# Fitting a nanobody to a helical repeat protein

How do you cover an oily surface while satisfying the charges and backbone groups around it? That is the problem posed by this site on a tetratricopeptide repeat-containing protein from Gloeomargarita lithophora, where hydrophobic helices meet charged side chains and a glycine-rich loop.

Target sequence: MNLDANNAIAYTARSMARAFTKDFRGALEDANRAMQINPTNSDNYFVRGVAKMGLGDGVGGCGDLQTAANLGSAEARTTYQQLCR

Starting nanobody: QVQLQESGGGLVQPGGSLRLSCSASGSISDFISVGWYRQALGKQRELVANIGDGGITNYIDSVKGRFTISRDNAKNMVYLQMNSLKPEDTAVYFCNAVRLSEERSFRLEDYWGQGTQVTVSS

Predicted starting complex, target first:
Amino acid sequence: MNLDANNAIAYTARSMARAFTKDFRGALEDANRAMQINPTNSDNYFVRGVAKMGLGDGVGGCGDLQTAANLGSAEARTTYQQLCR
Amino acid sequence: QVQLQESGGGLVQPGGSLRLSCSASGSISDFISVGWYRQALGKQRELVANIGDGGITNYIDSVKGRFTISRDNAKNMVYLQMNSLKPEDTAVYFCNAVRLSEERSFRLEDYWGQGTQVTVSS
């Protein structure tokens, strides 16, 4: 296990925890850090989309949901279709 | 869970104003976003405006400067003040609320009202 992979997993997990506690700016920052390490993990785009919605950026949130869907997240595709189309 | 009910729609002349209200049957303070969508005849539903945690608002370009979204968490109400209405604003307007699921890891739950018709006659 390399340290960069563990860092990406930790940032993704903390991003989600921060979103659950309404620390949307912190969630956005951690999702961005995880993306620098693993740019194809759809979870990071999903959580950043949620964080953007919480910060009032519904348009940016929908862009990130679309990216997560395009990376294979069925959950993000469903959410995108309900909220963004 | 939470039920949303819109009111305030109707018929108005171009340039007129309407205020839409959305009443929630429970607390909306836990929601990450509340907002308004609209669907014109023969078109897909589109976001109009939303308000996030902390009161930050977002609007689509076609309504900026004309529409104002607000919420009153103490009364569980969301409002859309619509000024300078145009015929292209004619649509059914839906109230929407979004939260993170309590019962599942990291899922969004969305809630919708039944809609209220806004008609701007030429």
């Amino acid at each position: 296990m390399n340290l960069d992979a563990n860092n990406a997993i930790a940032y993704t997990a903390r991003s989600m925890a921060r979103a659950f506690t309404k620390d949307f700016r912190g969630a956005l920052e951690d999702a961005n850090r995880a993306m620098q390490i693993n740019p194809t993990n759809s979870d990071n785009y999903f959580v950043r989309g949620v964080a953007k919605m919480g910060l009032g950026d519904g348009v940016g949130g929908c862009g990130d949901l679309q990216t997560a869907a395009n990376l294979g997240s069925a959950e993000a595709r469903t959410t995108y279709q309900q909220l963004c189309r | 869970q939470v039920q949303l009910q819109e009111s305030g729609g109707g018929l108005v002349q171009p340039g007129g104003s309407l205020r839409l209200s959305c009443s929630a049957s429970g607390s909306i303070s836990d929601f990450i976003s509340v907002g308004w969508y609209r669907q014109a005849l023969g078109k897909q539903r589109e976001l109009v405006a939303n308000i996030g945690d902390g009161g930050i608002t977002n609007y689509i370009d076609s309504v900026k400067g004309r529409f104002t979204i607000s919420r009153d968490n103490a009364k569980n109400m969301v409002y859309l003040q619509m000024n300078s209405l145009k015929p292209e604003d004619t649509a059914v307007y839906f109230c929407n609320a979004v939260r993170l699921s309590e019962e599942r890891s990291f899922r969004l739950e969305d809630y919708w009202g039944q809609g209220t018709q806004v008609t701007v006659s030429s």

Every structure and binding outcome here is a computational prediction, not a measurement. Residues are numbered sequentially along each chain, with no antibody numbering scheme. Each candidate edits the best design so far, and all edits fall in the nanobody's binding loops, CDR1 to CDR3.

## Candidate 1

How does V98T with F106W stack up against the starting design?

Result: Predicted to be far behind it.

In CDR3, V98 rests against target L83, while F106 nestles among target M16, A19, F20, F46, V47 and V50. The variant has no reliable pose. Added polarity at 98 or bulk at 106 could be responsible.

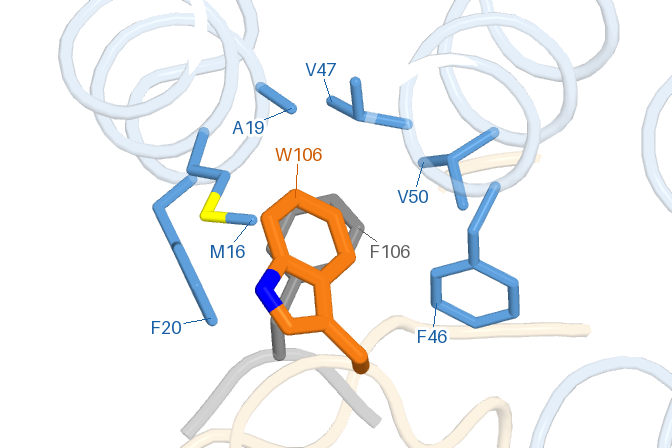
F106W, old side chain gray and new orange, with target M16, A19, F20, F46, V47 and V50 in blue. These views use one predicted model apiece and draw its polar contacts as dashes; the text follows the consensus of the predictions, so the two can differ.

## Candidate 2

How does the nanobody bind with N58L, L100I and R107Y?

Result: Much more weakly, by prediction.

Originally, N58 grazes the target's glycine-rich loop, L100 meets target A19, F20 and V50, and R107 forms a salt bridge with target E75. The variant cannot be placed confidently, so the costly edit is unknown.

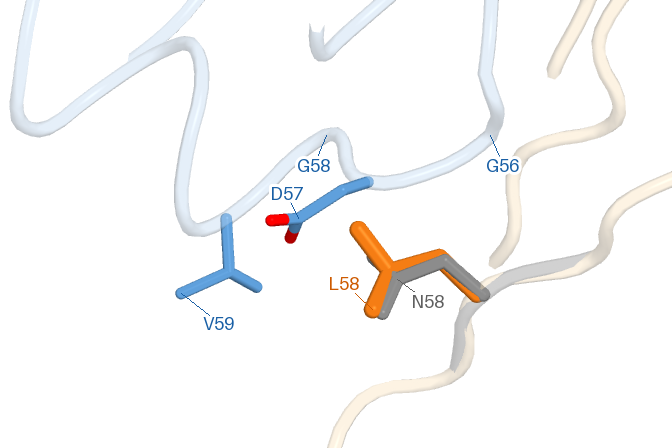
N58L, overlaid on the earlier pose, near target G56, D57, G58 and V59.

## Candidate 3

What is the expected effect of V98M?

Result: It is expected to diminish binding.

Methionine is hydrophobic like valine, but longer and more flexible. It may fit poorly beside target L83, though no dependable pose confirms this.

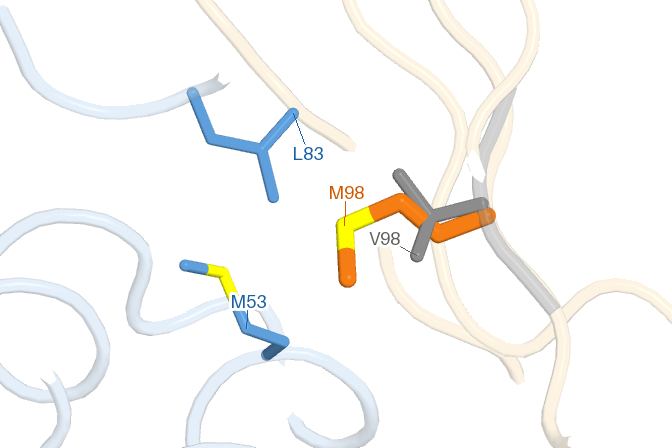
V98M with target M53 and L83.

## Candidate 4

Where do I32P and N58S leave the design?

Result: Behind the start in predicted binding.

CDR1's I32 lies against target F24, and N58 makes little contact. The new arrangement is uncertain, but proline restricts the backbone and could distort CDR1.

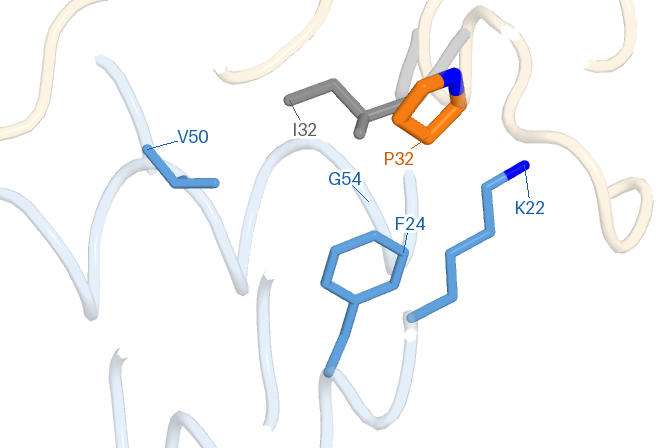
I32P, overlaid on the earlier pose, with target K22, F24, V50 and G54.

## Candidate 5

How tightly does the variant with F106W and L108W bind?

Result: Less tightly than the start, as modelled.

L108 touches target F46, V50 and T79, sharing a hydrophobic surface with F106. Two tryptophans may overcrowd it, although their contacts are unresolved.

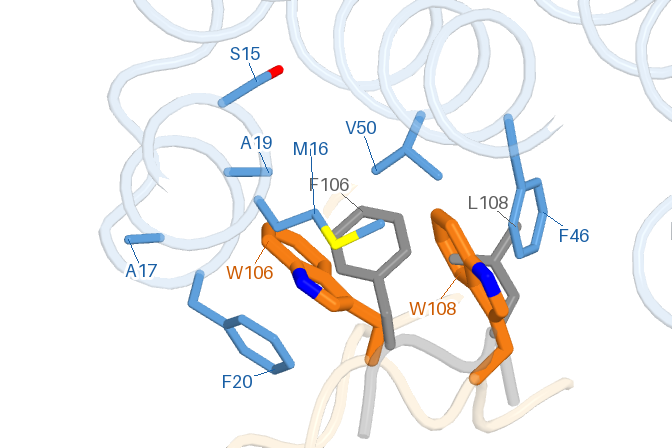
F106W and L108W, overlaid on the earlier pose, with target residues including M16, F20, F46 and V50.

## Candidate 6

What should D53S and F106L do to binding?

Result: They are expected to weaken it.

Serine lacks the charge that pairs D53 with target K22, and leucine offers the helices less surface than phenylalanine. Either loss could matter, and no trustworthy pose emerges.

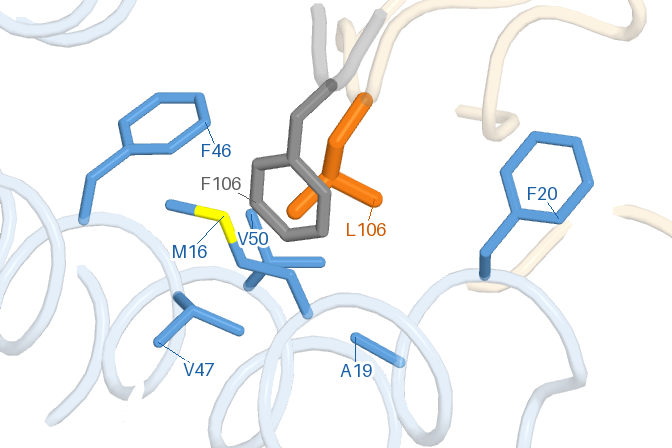
F106L among target M16, A19, F20, F46, V47 and V50.

## Candidate 7

How does the combination of D30N, L100F and R104K compare with the start?

Result: It is predicted to trail far behind.

D30 and R104 only brush target K22 and F20, respectively. That makes enlarging the well-packed L100 a natural suspect, but the variant's placement is too uncertain to tell.

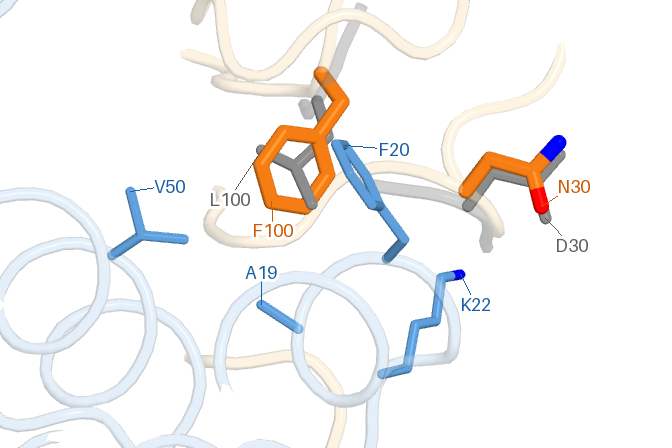
L100F and D30N with target A19, F20, K22 and V50.

## Candidate 8

How does the design bind with G52P, T57G and L100R?

Result: Far more weakly, according to the prediction.

G52 and T57 skim the target around G56, and their edits alter backbone flexibility. L100R brings charge to a hydrophobic contact. Without a credible pose, both explanations remain open.

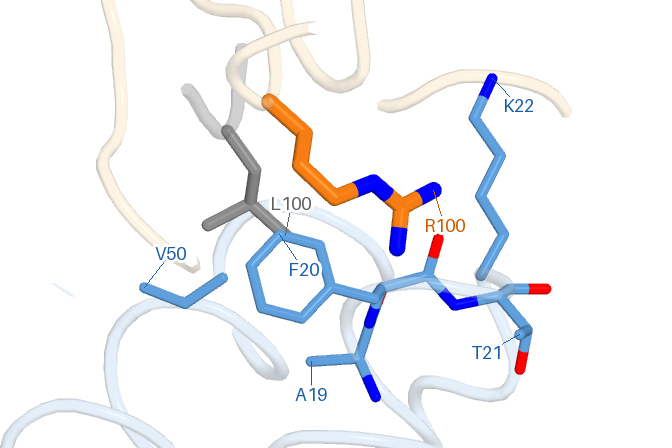
L100R, overlaid on the earlier pose, near target A19, F20, T21, K22 and V50.

## Candidate 9

What effect should we expect from S33M and N58Q?

Result: A large predicted gain in binding.

Both original residues hardly reach the target. Now M33 presses against target M53 and G58, while Q58 hydrogen bonds to target D57 and the backbone of target G58 and V59. Longer side chains plausibly close gaps, though neither edit is tested alone.

Elsewhere, L108 gains target M53, while some contacts lapse, including Y37's hydrogen bond to target L83. Both edits carry forward.

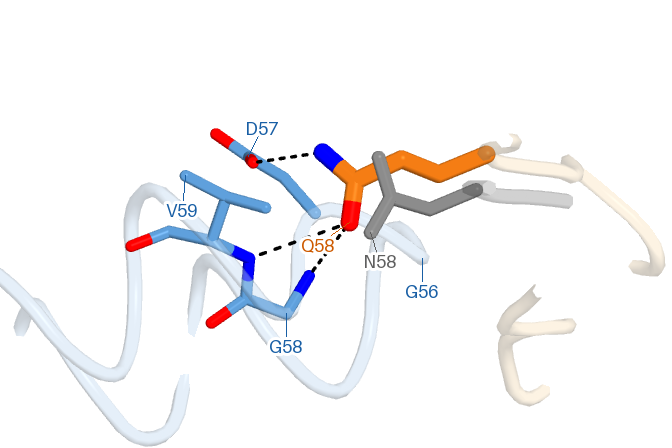
N58Q beside target G56, D57, G58 and V59.

## Candidate 10

How does I32Y with Q58Y stack up against the best design so far?

Result: Far behind it, as computed.

No convincing pose is found. Tyrosine may be too bulky where I32 meets target F24, or unable to reproduce the hydrogen bonds of the Q58 amide.

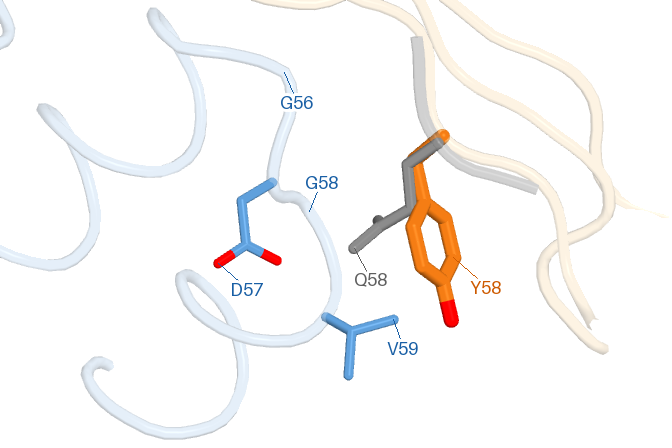
Q58Y, overlaid on the earlier pose, with target G56, D57, G58 and V59.

## Candidate 11

How does the variant with V98I and F106W bind?

Result: More weakly than the best design so far, by prediction.

I98 keeps valine's contact with target L83. W106 retains target M16 and V47 and gains F46, but loses A19, F20 and V50. This suggests a poorer fit for the larger ring, although V98I may contribute.

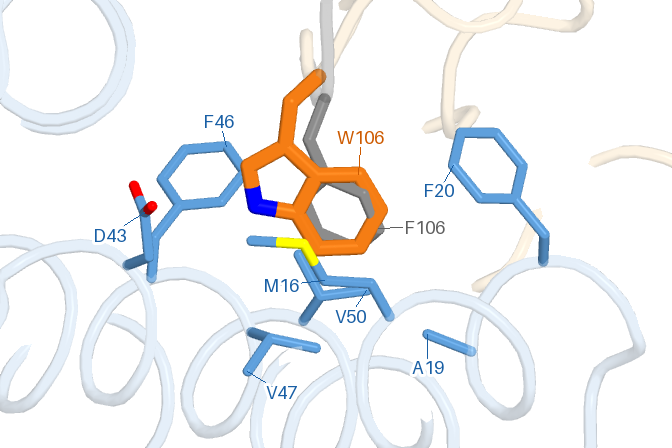
F106W with target residues including M16, A19, F20, F46, V47 and V50.

## Candidate 12

What is the expected effect of N50Y and D53V?

Result: They are expected to diminish binding sharply.

Valine cannot keep D53's salt bridge to target K22, and tyrosine adds bulk where N50 lightly touches the target's glycine-rich loop. Either could hurt, but the new geometry is unreliable.

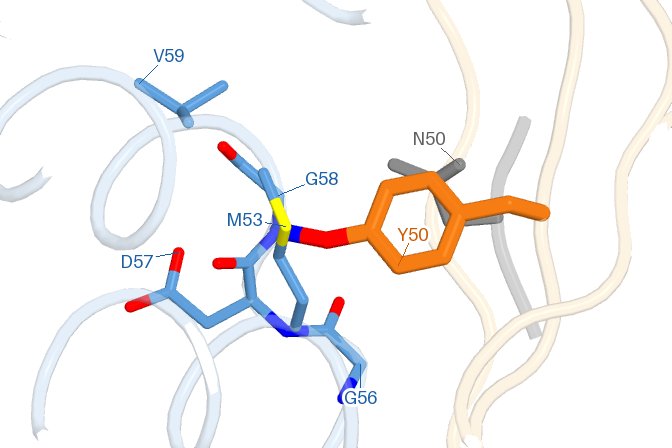
N50Y near target M53, G56, D57, G58 and V59.

## Candidate 13

Where do M33Q, Q58N and L100F place the design?

Result: Far behind the best design so far in predicted binding.

The edits make a hydrophobic contact with target M53 polar, shorten the amide reaching target D57, and add bulk beside target F20. The pose is uncertain, and their effects cannot be separated.

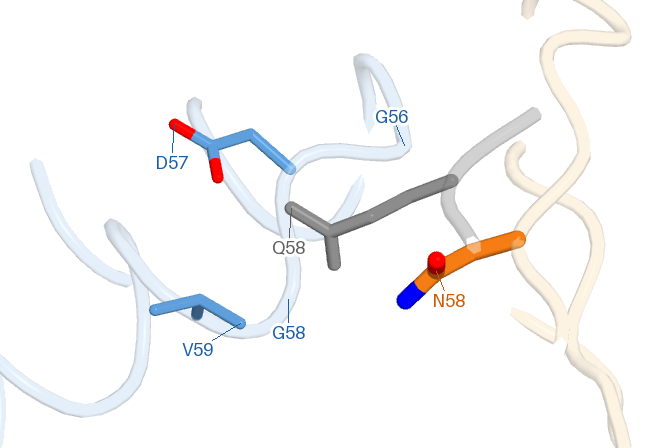
Q58N with target G56, D57, G58 and V59.

## Candidate 14

How tightly does the nanobody bind with G54N and Q58N?

Result: Much less tightly, as modelled.

N54 gains a hydrogen bond to the backbone of target L55. However, N58 only grazes target G56 and V59, losing glutamine's hydrogen bonds, and L100 loses target V50. Asparagine, one carbon shorter, probably lacks the reach at 58, though replacing glycine may also cost something.

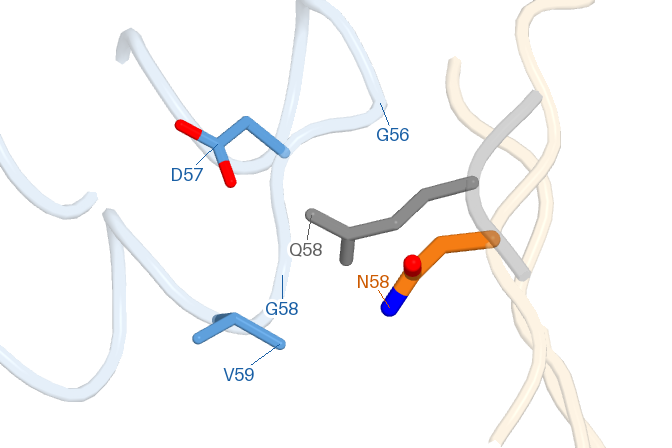
Q58N alongside target G56, D57, G58 and V59.

## Candidate 15

What should R107E do to binding?

Result: It is expected to weaken it greatly.

E107 still touches target E75, but like charges replace the salt bridge. F106 also loses target A19, F20 and V50, despite new packing by I32 and L100. Repulsion may be shifting CDR3.

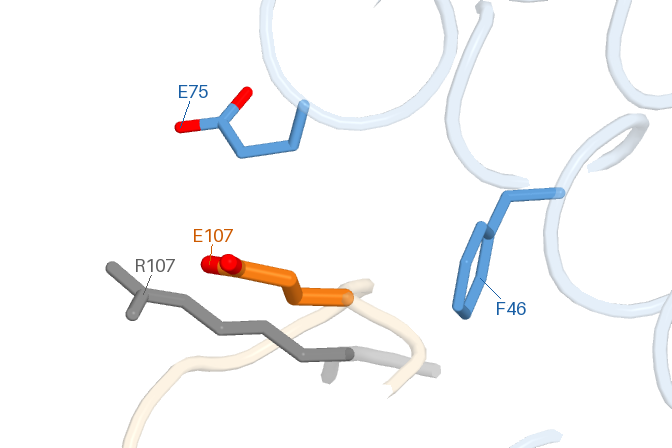
R107E with target F46 and E75.

## Candidate 16

How does the combination of E102R, S105G and D110P compare with the best design so far?

Result: It is predicted to come out ahead.

Glancing contacts become real packing: R102 against target F20, and P110 against target Q82 and L83. G105 just brushes target F20, where serine had no steady contact. Framework W112 replaces R45 in hydrogen bonding to the backbone of target Q82.

Removing acids beside hydrophobic residues may help, as may a reshaped loop. All three edits carry forward.

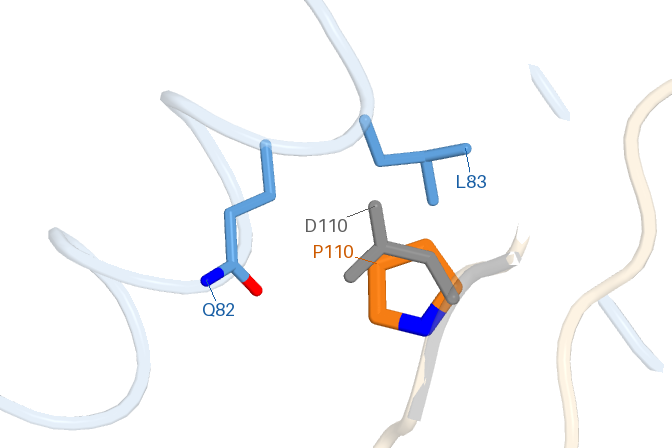
D110P with target Q82 and L83.

## Candidate 17

How does the R107N variant bind?

Result: More tightly than the best design so far, by prediction.

N107 stays against target E75 without a salt bridge, and the binder's R104 takes over that pairing. The earlier R107E setback therefore more likely reflects added negative charge than lost arginine, although CDR3 has changed in between. R107N is kept.

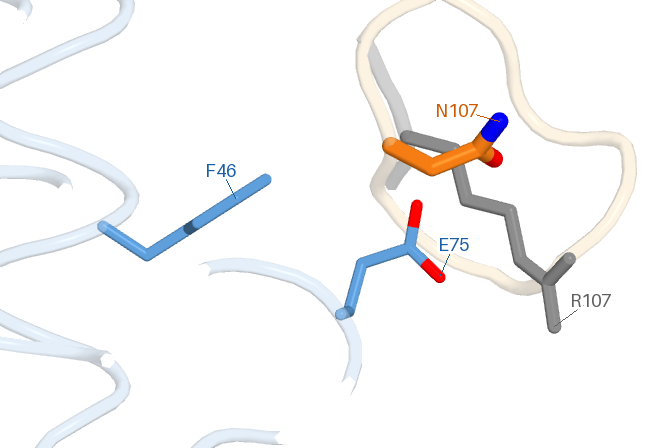
R107N with target F46 and E75.

## Candidate 18

What effect should we expect from G52Q and L100V?

Result: A large predicted loss of binding.

Where glycine hardly touched, Q52 hydrogen bonds to the backbone of target M53 and meets target G54 and G56. But the shorter V100 keeps only target F20, losing A19 and V50, and I32, M33 and D53 each lose some packing. New hydrogen bonds apparently fail to compensate.

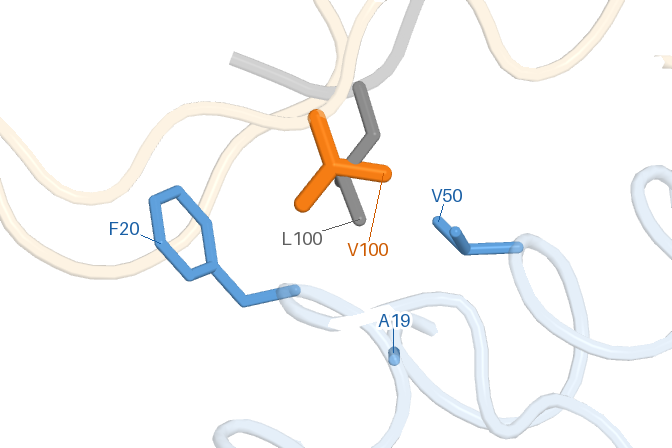
L100V with target A19, F20 and V50.

## What this target wants

The best design overall is candidate 17, carrying S33M, N58Q, E102R, S105G, R107N and D110P. It has a confidently modelled interface and is predicted to bind far better than the start.

Final sequence: QVQLQESGGGLVQPGGSLRLSCSASGSISDFIMVGWYRQALGKQRELVANIGDGGITQYIDSVKGRFTISRDNAKNMVYLQMNSLKPEDTAVYFCNAVRLSRERGFNLEPYWGQGTQVTVSS

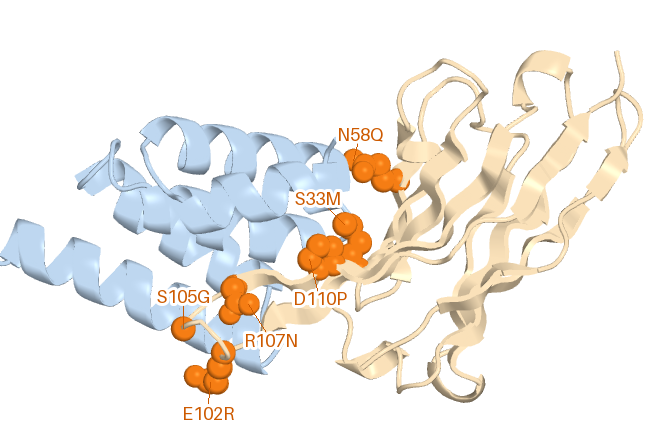
The final complex, target pale blue and binder pale orange, with side chains that differ from the start as orange spheres.

The predictions favor a closely fitted hydrophobic center in CDR3: leucine at 100 and phenylalanine at 106 against target A19, F20 and V50, with leucine at 108 alongside. The binder's V98, P110 and W112 cover target L83, and R102 leans on target F20.

Around that center, they favor hydrophobic I32 and M33 against target F24 and M53, and a glutamine at 58 long enough to hydrogen bond with the glycine-rich loop. Opposite charges complete the interface, binder D53 with target K22 and binder R104 with target E75, while neutral asparagine suits position 107.

The clearest things to avoid are glutamate at 107 and methionine at 98, each tested alone. The predictions also disfavor candidates that replace L100, F106, D53 or Q58, though those edits always come with others, so their individual costs remain uncertain.